Mutating a minibinder against a Bartonella phage protein

The target was a phage protein from Bartonella, or possibly one domain of it: MSQTIKNAGRINAFREAVIKSLKRALPDVRDCACQFGRFNLEELETQMLVAPAVRVAVLESRLHCVASGQMRADLHLGAFIVTAGKERDIQSWLLAEAIAVLCHSGQLWGLTHLSAPRDVQIEPIISAAIKQRGVSISVVEWHQDLHHLGYDIFCDAGQLKAGLISWDNEVGV

The starting minibinder had this sequence: NEEELKELEEILANAEEVYIYFQERRAEAYAQAKAGELSSEEYQKKKKRYKILVEFTKEQFEFARKQLEEFLAAQ

The two are predicted to dock like this:
Amino acid sequence: MSQTIKNAGRINAFREAVIKSLKRALPDVRDCACQFGRFNLEELETQMLVAPAVRVAVLESRLHCVASGQMRADLHLGAFIVTAGKERDIQSWLLAEAIAVLCHSGQLWGLTHLSAPRDVQIEPIISAAIKQRGVSISVVEWHQDLHHLGYDIFCDAGQLKAGLISWDNEVGV
Amino acid sequence: NEEELKELEEILANAEEVYIYFQERRAEAYAQAKAGELSSEEYQKKKKRYKILVEFTKEQFEFARKQLEEFLAAQ
Repeated sequence: MSQTIKNAGRINAFREAVIKSLKRALPDVRDCACQFGRFNLEELETQMLVAPAVRVAVLESRLHCVASGQMRADLHLGAFIVTAGKERDIQSWLLAEAIAVLCHSGQLWGLTHLSAPRDVQIEPIISAAIKQRGVSISVVEWHQDLHHLGYDIFCDAGQLKAGLISWDNEVGV
Repeated sequence: NEEELKELEEILANAEEVYIYFQERRAEAYAQAKAGELSSEEYQKKKKRYKILVEFTKEQFEFARKQLEEFLAAQ
């Protein structure tokens, strides 16, 4: 049983909280995990996905520094939905609508220092290659403001201070 | 401050509305089953689904209430 790595930054905590909530609220989703960057067809071909699958990604983050010096993030999120089989189109819209409802204006994913979701939208991802593969892909996108960036990684127990992050990369800075 | 209080109150109100919504969907499914509008299998699927969502949204609502209460206690 894997454990969540604690104090690895607010953005990582946010992604894990969303995944935890989606797994709990939508148990029919068989494969639910974080994704680095937008999901694309190459990911579908190289990963062993079990449909219905959901991948949650931070698509972009716009950062703000407030007067106190605190760094805050306007996160742009995408929940990518992959369905397969005879009813995949209906299932894709069903899951997209369910996730969009879960992104309601009272959803905090069980986290503190987080504003409510906003600008929720659903978009199908359509291409001939996707159709030929017998899958349907949609995305639920939303924005959410995350406060206290860095607070949990620079503290005494934080991953940067406790030495749990290795800097052994010979080409790294 | 007053802006943070208003935001927390709005979050709480919205979380409660979603919790109520799923409670209503659960009650609707039960009424449909009693009226013979759902097969036993269809009802059991809806019942299981709405139980999960009602429990989840109840926890979201309670979490939002706790955030507001903690903010007020810190004032």

All structures here were computer models, and every effect on binding was predicted from them rather than measured.

Step 1. The starting binder received Lys46→His and Arg49→Phe, both in its second helix. Lys46 had no lasting contact with the target, while Arg49 formed a salt bridge with target Asp28. The pair was predicted to be strongly beneficial, and the variant became the current lead. His46 also stayed clear of the target, but Phe49 settled against target Leu26, Leu94 and Leu95. In the binder's first helix, Val18 and Tyr21 gained contact with target Val101, and Tyr21 formed a hydrogen bond to target Glu97. Binder Ala15 lost target Gly106, and binder Phe63 lost target Leu108 and Leu111. Covering a cluster of leucines with an aromatic ring was plausibly worth more than the salt bridge, although the two mutations were not tested separately.

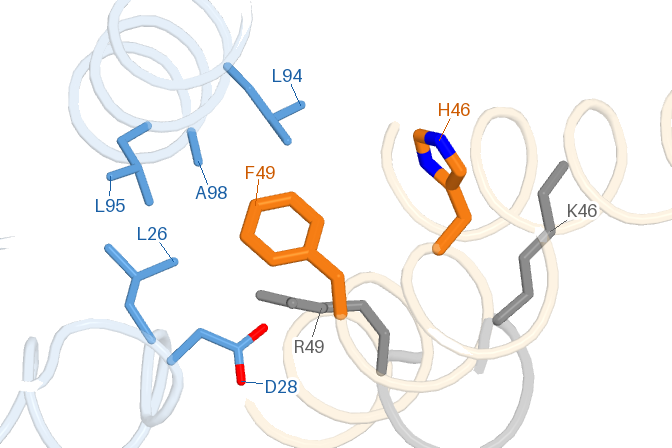
Arg49→Phe and Lys46→His near target Leu26, Asp28, Leu94 and Leu95, with old side chains in gray, new ones in orange and target residues in blue. Here and below, any dashes link polar atoms that lie close in one sampled model; a bond that most other predictions lack is treated as absent in the text.

Step 2. Phe56→Asn and Gln60→Arg were introduced into the second helix of the current lead. Phe56 had rested on target Ser21, Arg24, Ala25 and Leu102, and Gln60 had only grazed target Gln107. This variant came out far behind in the prediction and was dropped. It could not be placed reliably on the target, so its contacts were unknown. A small polar amide would probably cover little of the surface that the ring had covered, but the arginine may also have contributed.

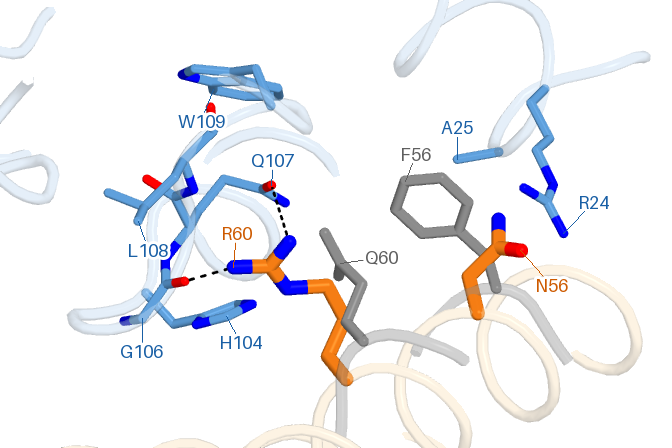
Phe56→Asn and Gln60→Arg, shown with target Arg24, Ala25 and Gln107 and nearby residues.

Step 3. The mutations were Ile20→Glu in the binder's first helix and Ile52→Ala in its second. Ile20 made no regular contact with the target, whereas Ile52 lay against target Ala25 and Pro27. Together they were predicted to improve binding, and both were carried forward in a new lead. Glu20 remained outside the interface. Ala52 kept only the contact with Pro27, and the neighboring binder residue Leu53 now reached target Ala98. The smaller side chain may have let the helix sit closer, while glutamate may have suited a position away from the target; either could have supplied the gain.

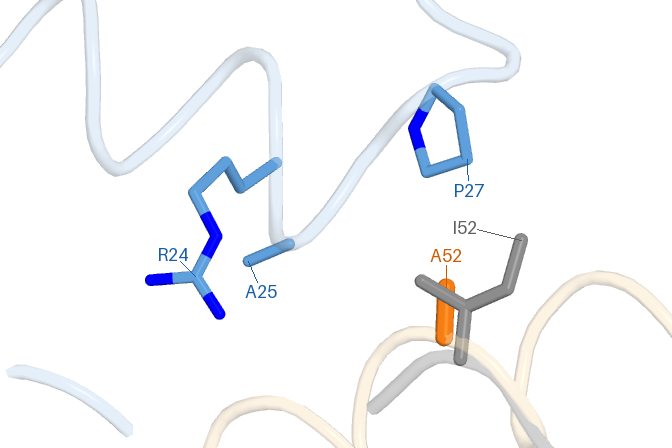
Ile52→Ala beside target Arg24, Ala25 and Pro27.

Step 4. Val18→Thr was combined with Phe56→Tyr. Binder Val18 had touched target Val101, His104 and Ser105, and binder Phe56 had covered target Ser21, Arg24, Ala25 and Leu102. The predicted effect was neutral, and the current lead was retained. Thr18 still met Val101 and His104. Tyr56 preserved the ring's contacts and added hydrogen bonds to target Ser21 and Gln107. Both replacements closely resembled the original side chains in shape, which probably explained why they were tolerated. New hydrogen bonds need not bring a net gain, since polar groups give up bonds to water to form them.

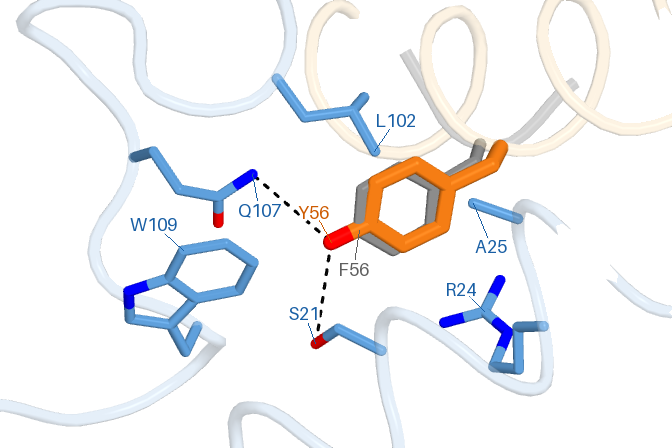
Phe56→Tyr among target Ser21, Arg24, Ala25, Leu102, Gln107 and Trp109.

Step 5. Ala15→Ser altered a residue of the binder's first helix that had just brushed target Ser105. The variant was a better predicted binder and took over as the current lead. Ser15 made similarly faint contact, now with target His104. A small polar side chain seemed a reasonable match for the edge of this polar loop, but the contacts did not explain the improvement.

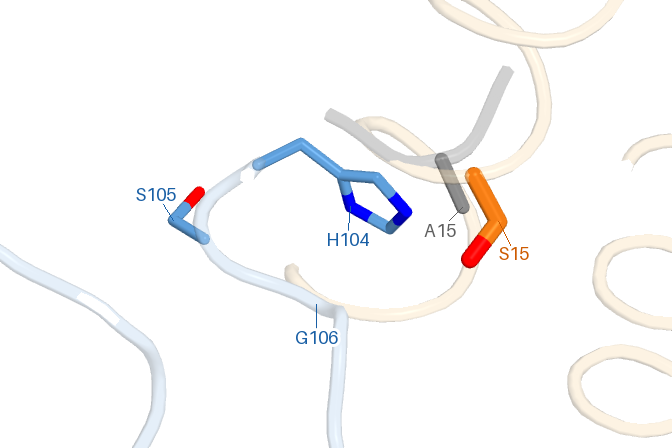
Ala15→Ser next to target His104, Ser105 and Gly106.

Step 6. Val18→Arg and Phe49→Lys placed a positive charge on each binder helix. Val18 had been in contact with target Val101 and His104, and Phe49 with target Leu26, Leu94 and Leu95. The combination was predicted to impair binding severely and was discarded. No dependable model of the complex emerged. Long charged side chains were probably ill suited to these largely nonpolar sites, though the damage could not be divided between them. The starting design had accommodated arginine at position 49, so a positive charge there did not in itself rule out a modelled interface.

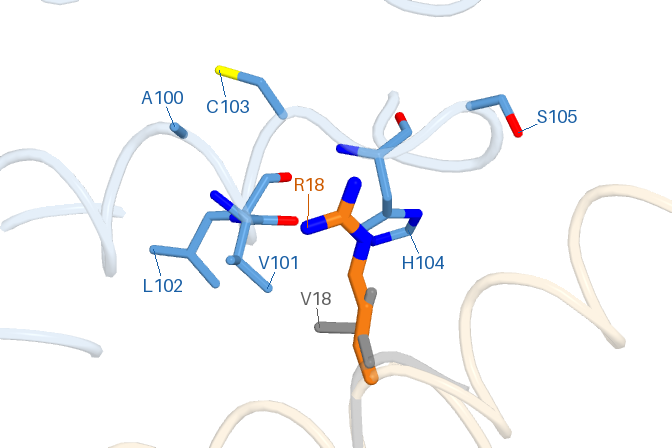
Val18→Arg, overlaid on the earlier design's pose, with target residues Ala100 to Ser105.

Step 7. Val18→Tyr was tested alone, replacing the compact binder side chain that sat against target Val101 and His104. It was predicted to be highly deleterious, and valine stayed. The binder's position on the target became uncertain. Because threonine had been tolerated here, whereas the arginine and tyrosine variants both fell far behind, the likeliest reading was that the site had room only for a small residue.

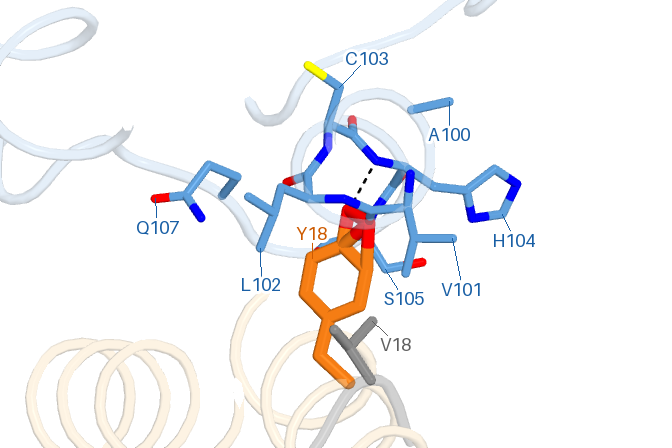
Val18→Tyr facing target Val101, His104 and the surrounding residues.

Step 8. Phe22→Lys changed a ring in the binder's first helix that had leaned on target Ala98 and Val101. The result was a much poorer predicted binder, which was set aside. The modelling gave no trustworthy arrangement of the two proteins. Alanine and valine offer nothing to pair with a charge, so lysine presumably removed a broad nonpolar contact without supplying a substitute.

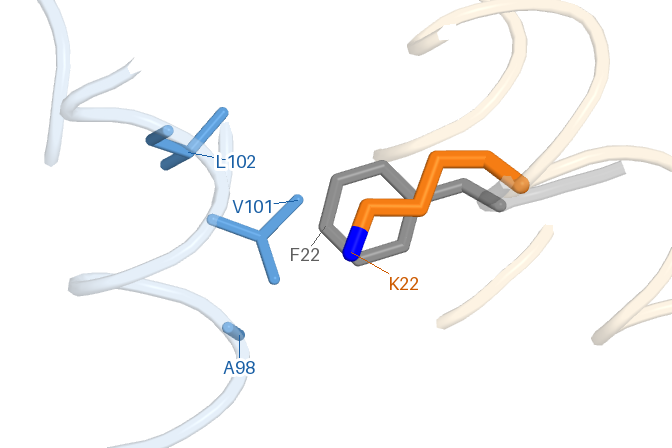
Phe22→Lys, overlaid on the earlier design's pose, with target Ala98, Val101 and Leu102.

Step 9. Asn14→Thr and Phe22→Leu were made together in the binder's first helix. Asn14 had skimmed target His104, Ser105 and Gly106, and Phe22 had contacted target Ala98 and Val101. The variant came out behind in the prediction, leaving the current lead in place. Thr14 lay against Ser105 and hydrogen-bonded to its backbone, but Leu22 no longer held contact with the target. Binder Glu7 gained contacts with target Ser115 and Ala116, and binder Ile11 with target Leu108. Meanwhile, binder Tyr21, Lys48 and Phe49 lost target Val101, Asp28 and Leu95, respectively. Leucine may have been too short to replace the ring, suggesting that position 22 needed reach as well as hydrophobicity, although Thr14 could have shared responsibility.

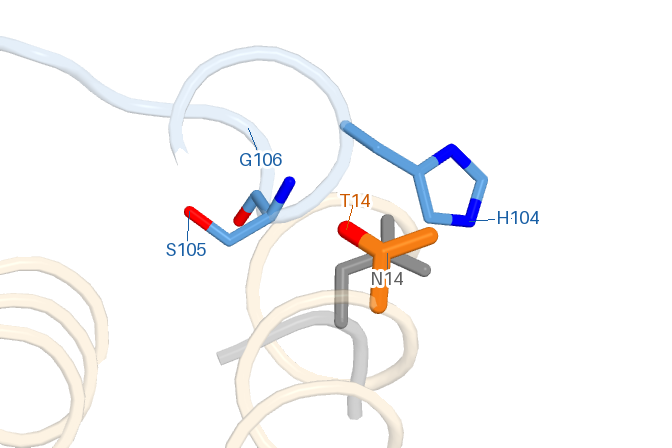
Asn14→Thr alongside target His104, Ser105 and Gly106.

Step 10. The binder next received Tyr21→Ala and Phe49→Tyr. Tyr21 had hydrogen-bonded to target Glu97 and lain against target Val101, while Phe49 had occupied the target's cluster of Leu26, Leu94 and Leu95. Binding was predicted to be greatly impaired, and neither mutation was kept. The complex could not be modelled with confidence. Alanine lacked both the ring and the hydroxyl that Tyr21 had used, and Tyr49 may have brought a polar group among the leucines. Either change could have accounted for the result.

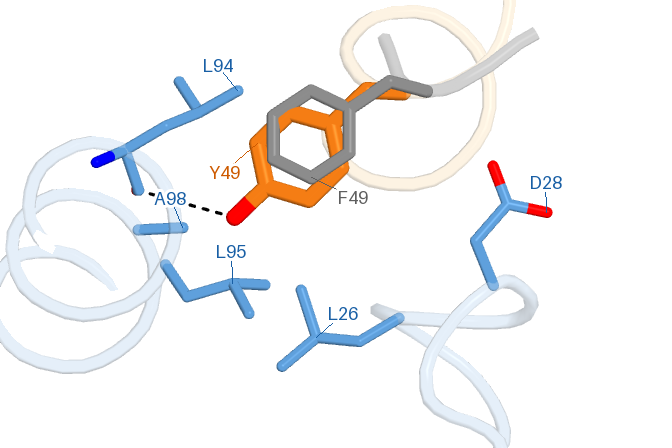
Phe49→Tyr with target Leu26, Asp28, Leu94, Leu95 and Ala98.

Step 11. Lys66→Glu reversed a charge late in the binder's second helix, where the lysine had no persistent partner on the target. The mutation was predicted to be neutral and was not adopted. Glu66 found no partner either, so this position probably lay too far from the target for its charge to matter much.

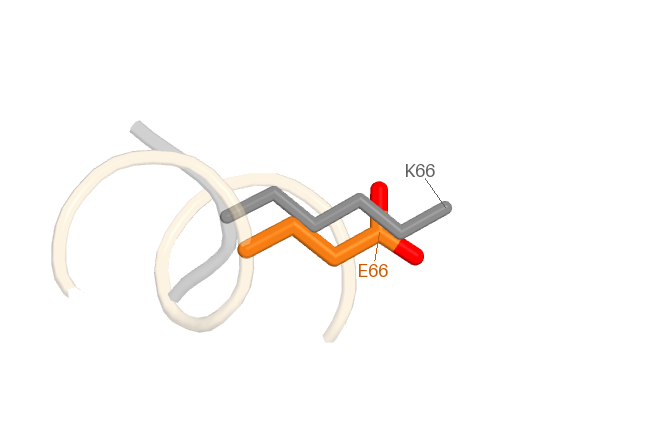
Lys66→Glu, with no target residue near enough to be drawn.

Step 12. Phe49→Ile and Leu53→Met exchanged two hydrophobic residues one turn apart in the binder's second helix. Phe49 had contacted target Leu26, Leu94 and Leu95, and Leu53 had nestled among target Ala25, Leu26, Ala98 and Leu102. In the prediction the variant trailed the current lead by a wide margin, and it went no further. Its binding geometry was unresolved. Since both replacements were nonpolar, shape probably mattered: isoleucine is shorter than phenylalanine and branches near the backbone, while methionine is more slender and flexible than leucine. Their separate effects remained unknown.

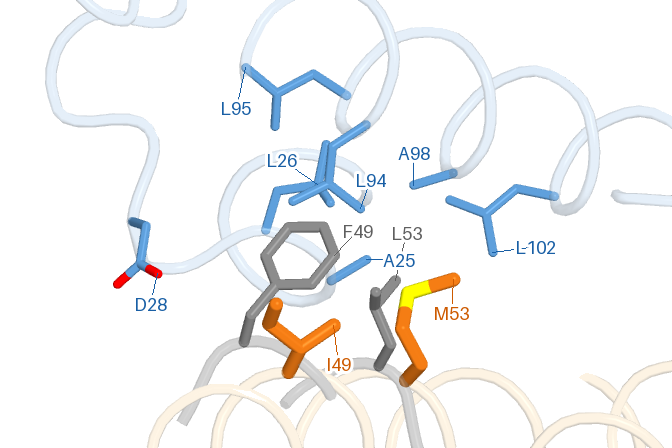
Leu53→Met and Phe49→Ile near target Ala25, Leu26, Leu94, Leu95, Ala98 and Leu102.

Step 13. Leu53→Ala and Phe56→Leu shortened two binder side chains that had shared target Ala25 and Leu102. Leu53 had also touched target Leu26 and Ala98, and Phe56 target Ser21 and Arg24. The pair was predicted to be strongly deleterious and was rejected. No well-defined bound position was obtained. Removing bulk from adjacent turns probably left the middle of the interface underfilled, though neither mutation could be singled out.

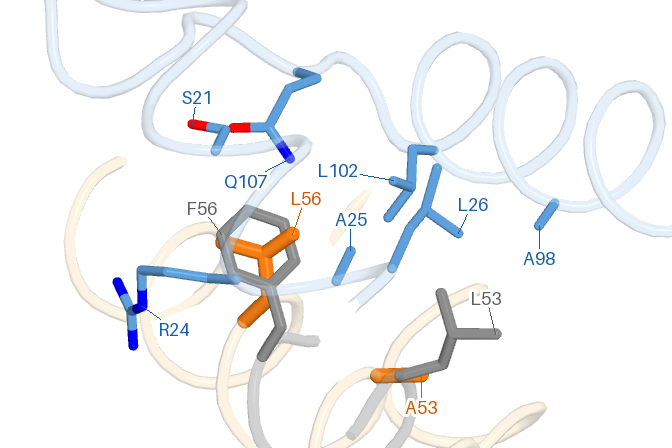
Phe56→Leu and Leu53→Ala with target Ser21, Arg24, Ala25, Leu26, Ala98 and Leu102.

Step 14. Tyr21→Asn, made alone, replaced the binder residue that had joined a hydrogen bond to target Glu97 with a ring contact on target Val101. Predicted binding was sharply impaired, so tyrosine was retained. Asn21 did not engage the target. The losses extended to the second helix, where binder Lys48 left target Asp28, Leu53 left target Ala98, and Gln60 lost a hydrogen bond it had been making to target Gln107. Asparagine can donate hydrogen bonds but was probably too short to do so here. As the alanine variant had also suggested, the long aromatic side chain appeared to help seat the whole binder.

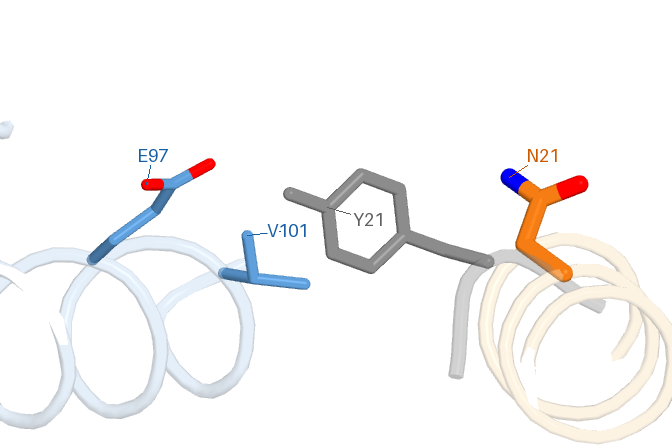
Tyr21→Asn opposite target Glu97 and Val101.

Step 15. Ser40→Glu and Thr57→Ser were both made in the binder's second helix. Ser40 lay outside the interface, and Thr57 had only marginal contact with target Leu102. The variant came out about level in the prediction, and the current lead stood. Neither new residue kept hold of the target. Elsewhere, binder Ile11, Asn14 and Phe56 gained contact with target Ala116, His104 and Gln107, respectively. These additions brought no net benefit, and the two mutated positions probably contributed little to the interface.

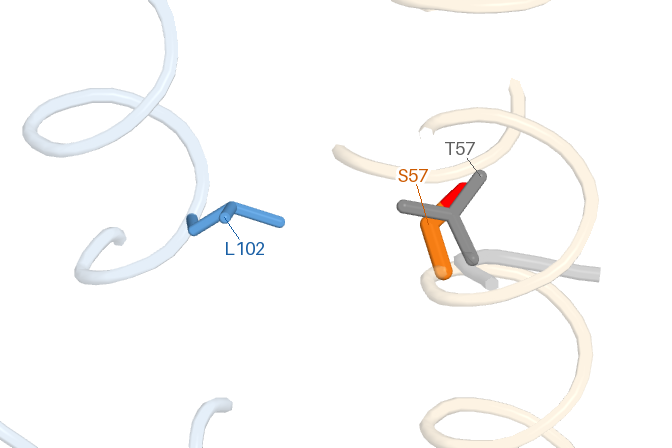
Thr57→Ser near target Leu102.

Step 16. Leu53→Gln was paired with Gln60→Tyr. Binder Leu53 had filled the space among target Ala25, Leu26, Ala98 and Leu102, and binder Gln60 had hydrogen-bonded to target Gln107. This was a far poorer predicted binder and was not pursued. Gln53 hydrogen-bonded to the backbone of Ala25 and still touched Leu26, but it had lost Ala98 and Leu102. Tyr60 spread over target Ser105, Gly106 and Gln107, with a hydrogen bond to the Gly106 backbone. The new polar contacts probably could not repay the loss of leucine's close nonpolar fit, although Tyr60 may have carried a cost of its own.

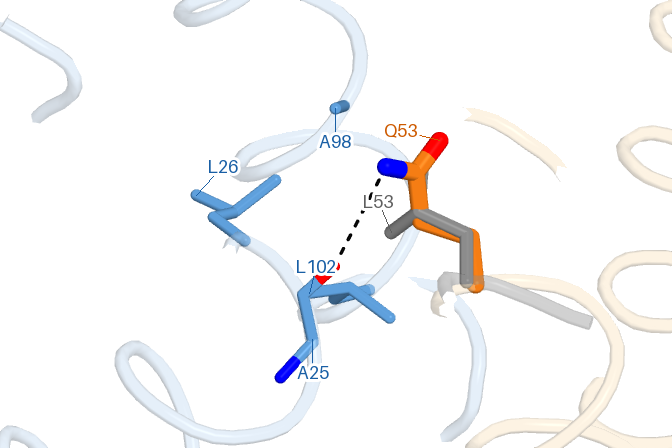
Leu53→Gln among target Ala25, Leu26, Ala98 and Leu102.

Step 17. Tyr30→Leu replaced an aromatic residue in the binder's first helix that had no sustained contact with the target. The prediction was essentially unchanged, and the mutation was left out. Leu30 likewise stayed off the target. Unlike the rings at positions 21 and 22, this one seemed dispensable, probably because it covered no target surface.

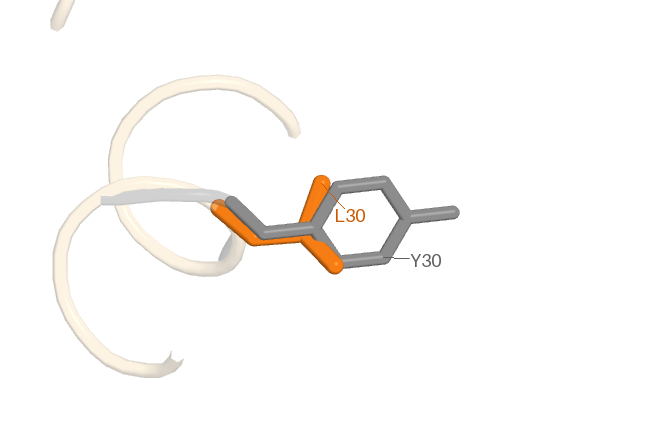
Tyr30→Leu, with no target residue within drawing range.

Step 18. Asn14→Thr was combined this time with Tyr50→Ile. Binder Asn14 had lightly touched target His104, Ser105 and Gly106, and binder Tyr50 had glanced against target Leu94. The variant fell well behind the current lead in the prediction and was discarded. Thr14 contacted His104 and hydrogen-bonded to Ser105, while Ile50 lost touch with the target and binder Phe22 lost target Ala98. These modest changes did not fully explain so large a drop. Tyr50 may have supported the binder's neighboring side chains, but Thr14 was also suspect, since both variants containing it had fallen behind.

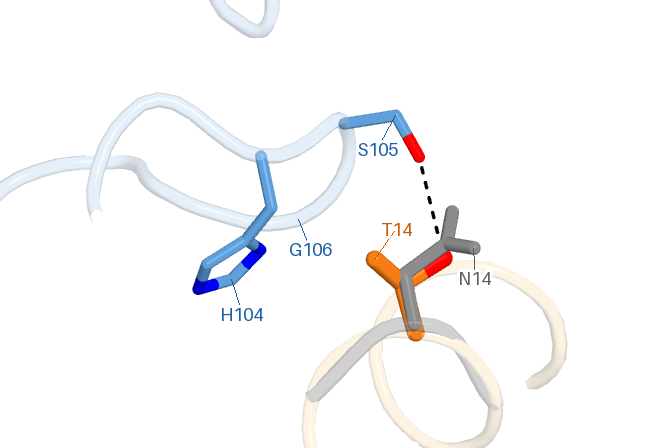
Asn14→Thr at the target loop formed by His104, Ser105 and Gly106.

The best design overall was the lead from step 5, which carried Ala15→Ser, Ile20→Glu, Lys46→His, Arg49→Phe and Ile52→Ala. It had a confidently modelled interface and was a far better predicted binder than the starting design.

Its sequence was: NEEELKELEEILANSEEVYEYFQERRAEAYAQAKAGELSSEEYQKHKKFYKALVEFTKEQFEFARKQLEEFLAAQ

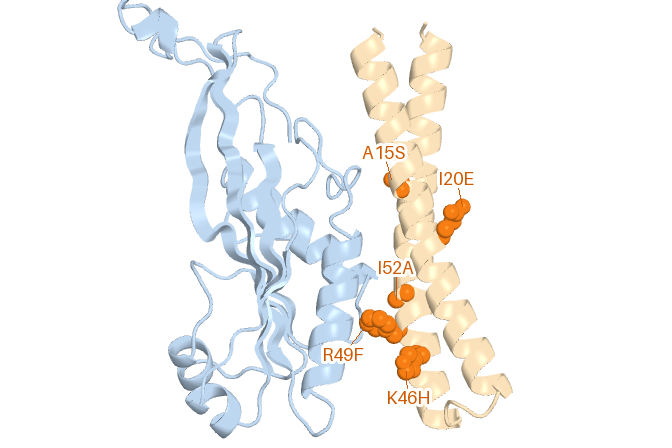
The final complex, with the target in pale blue, the binder in pale orange and the side chains that differ from the start as orange spheres.

The predictions favored a binder that covered the target's nonpolar surface with closely fitting side chains from both helices. On the second helix, these were Phe49 against target Leu26, Leu94 and Leu95; Leu53 among target Ala25, Leu26, Ala98 and Leu102; and phenylalanine or tyrosine at position 56, over target Ser21, Arg24, Ala25 and Leu102. Those preferences came from paired mutations. The evidence from single mutations was clearest on the first helix, where the predictions favored a compact residue at position 18 against target Val101 and His104, Tyr21 reaching target Glu97 and Val101, and Phe22 over target Ala98 and Val101.

Around this core, the favored design had small residues at positions 15 and 52, and Ile11 against target Gly106. Its polar rim included salt bridges from Lys48 to target Asp28 and from Glu59 to target Arg24, and a hydrogen bond from Gln60 to target Gln107, though none was tested alone. Positions 30, 40, 57 and 66 tolerated the changes tried. The predictions argued against adding bulk at position 18, shortening the central aromatic and leucine side chains, placing charges on the nonpolar surface, or giving up a close hydrophobic fit for extra hydrogen bonds.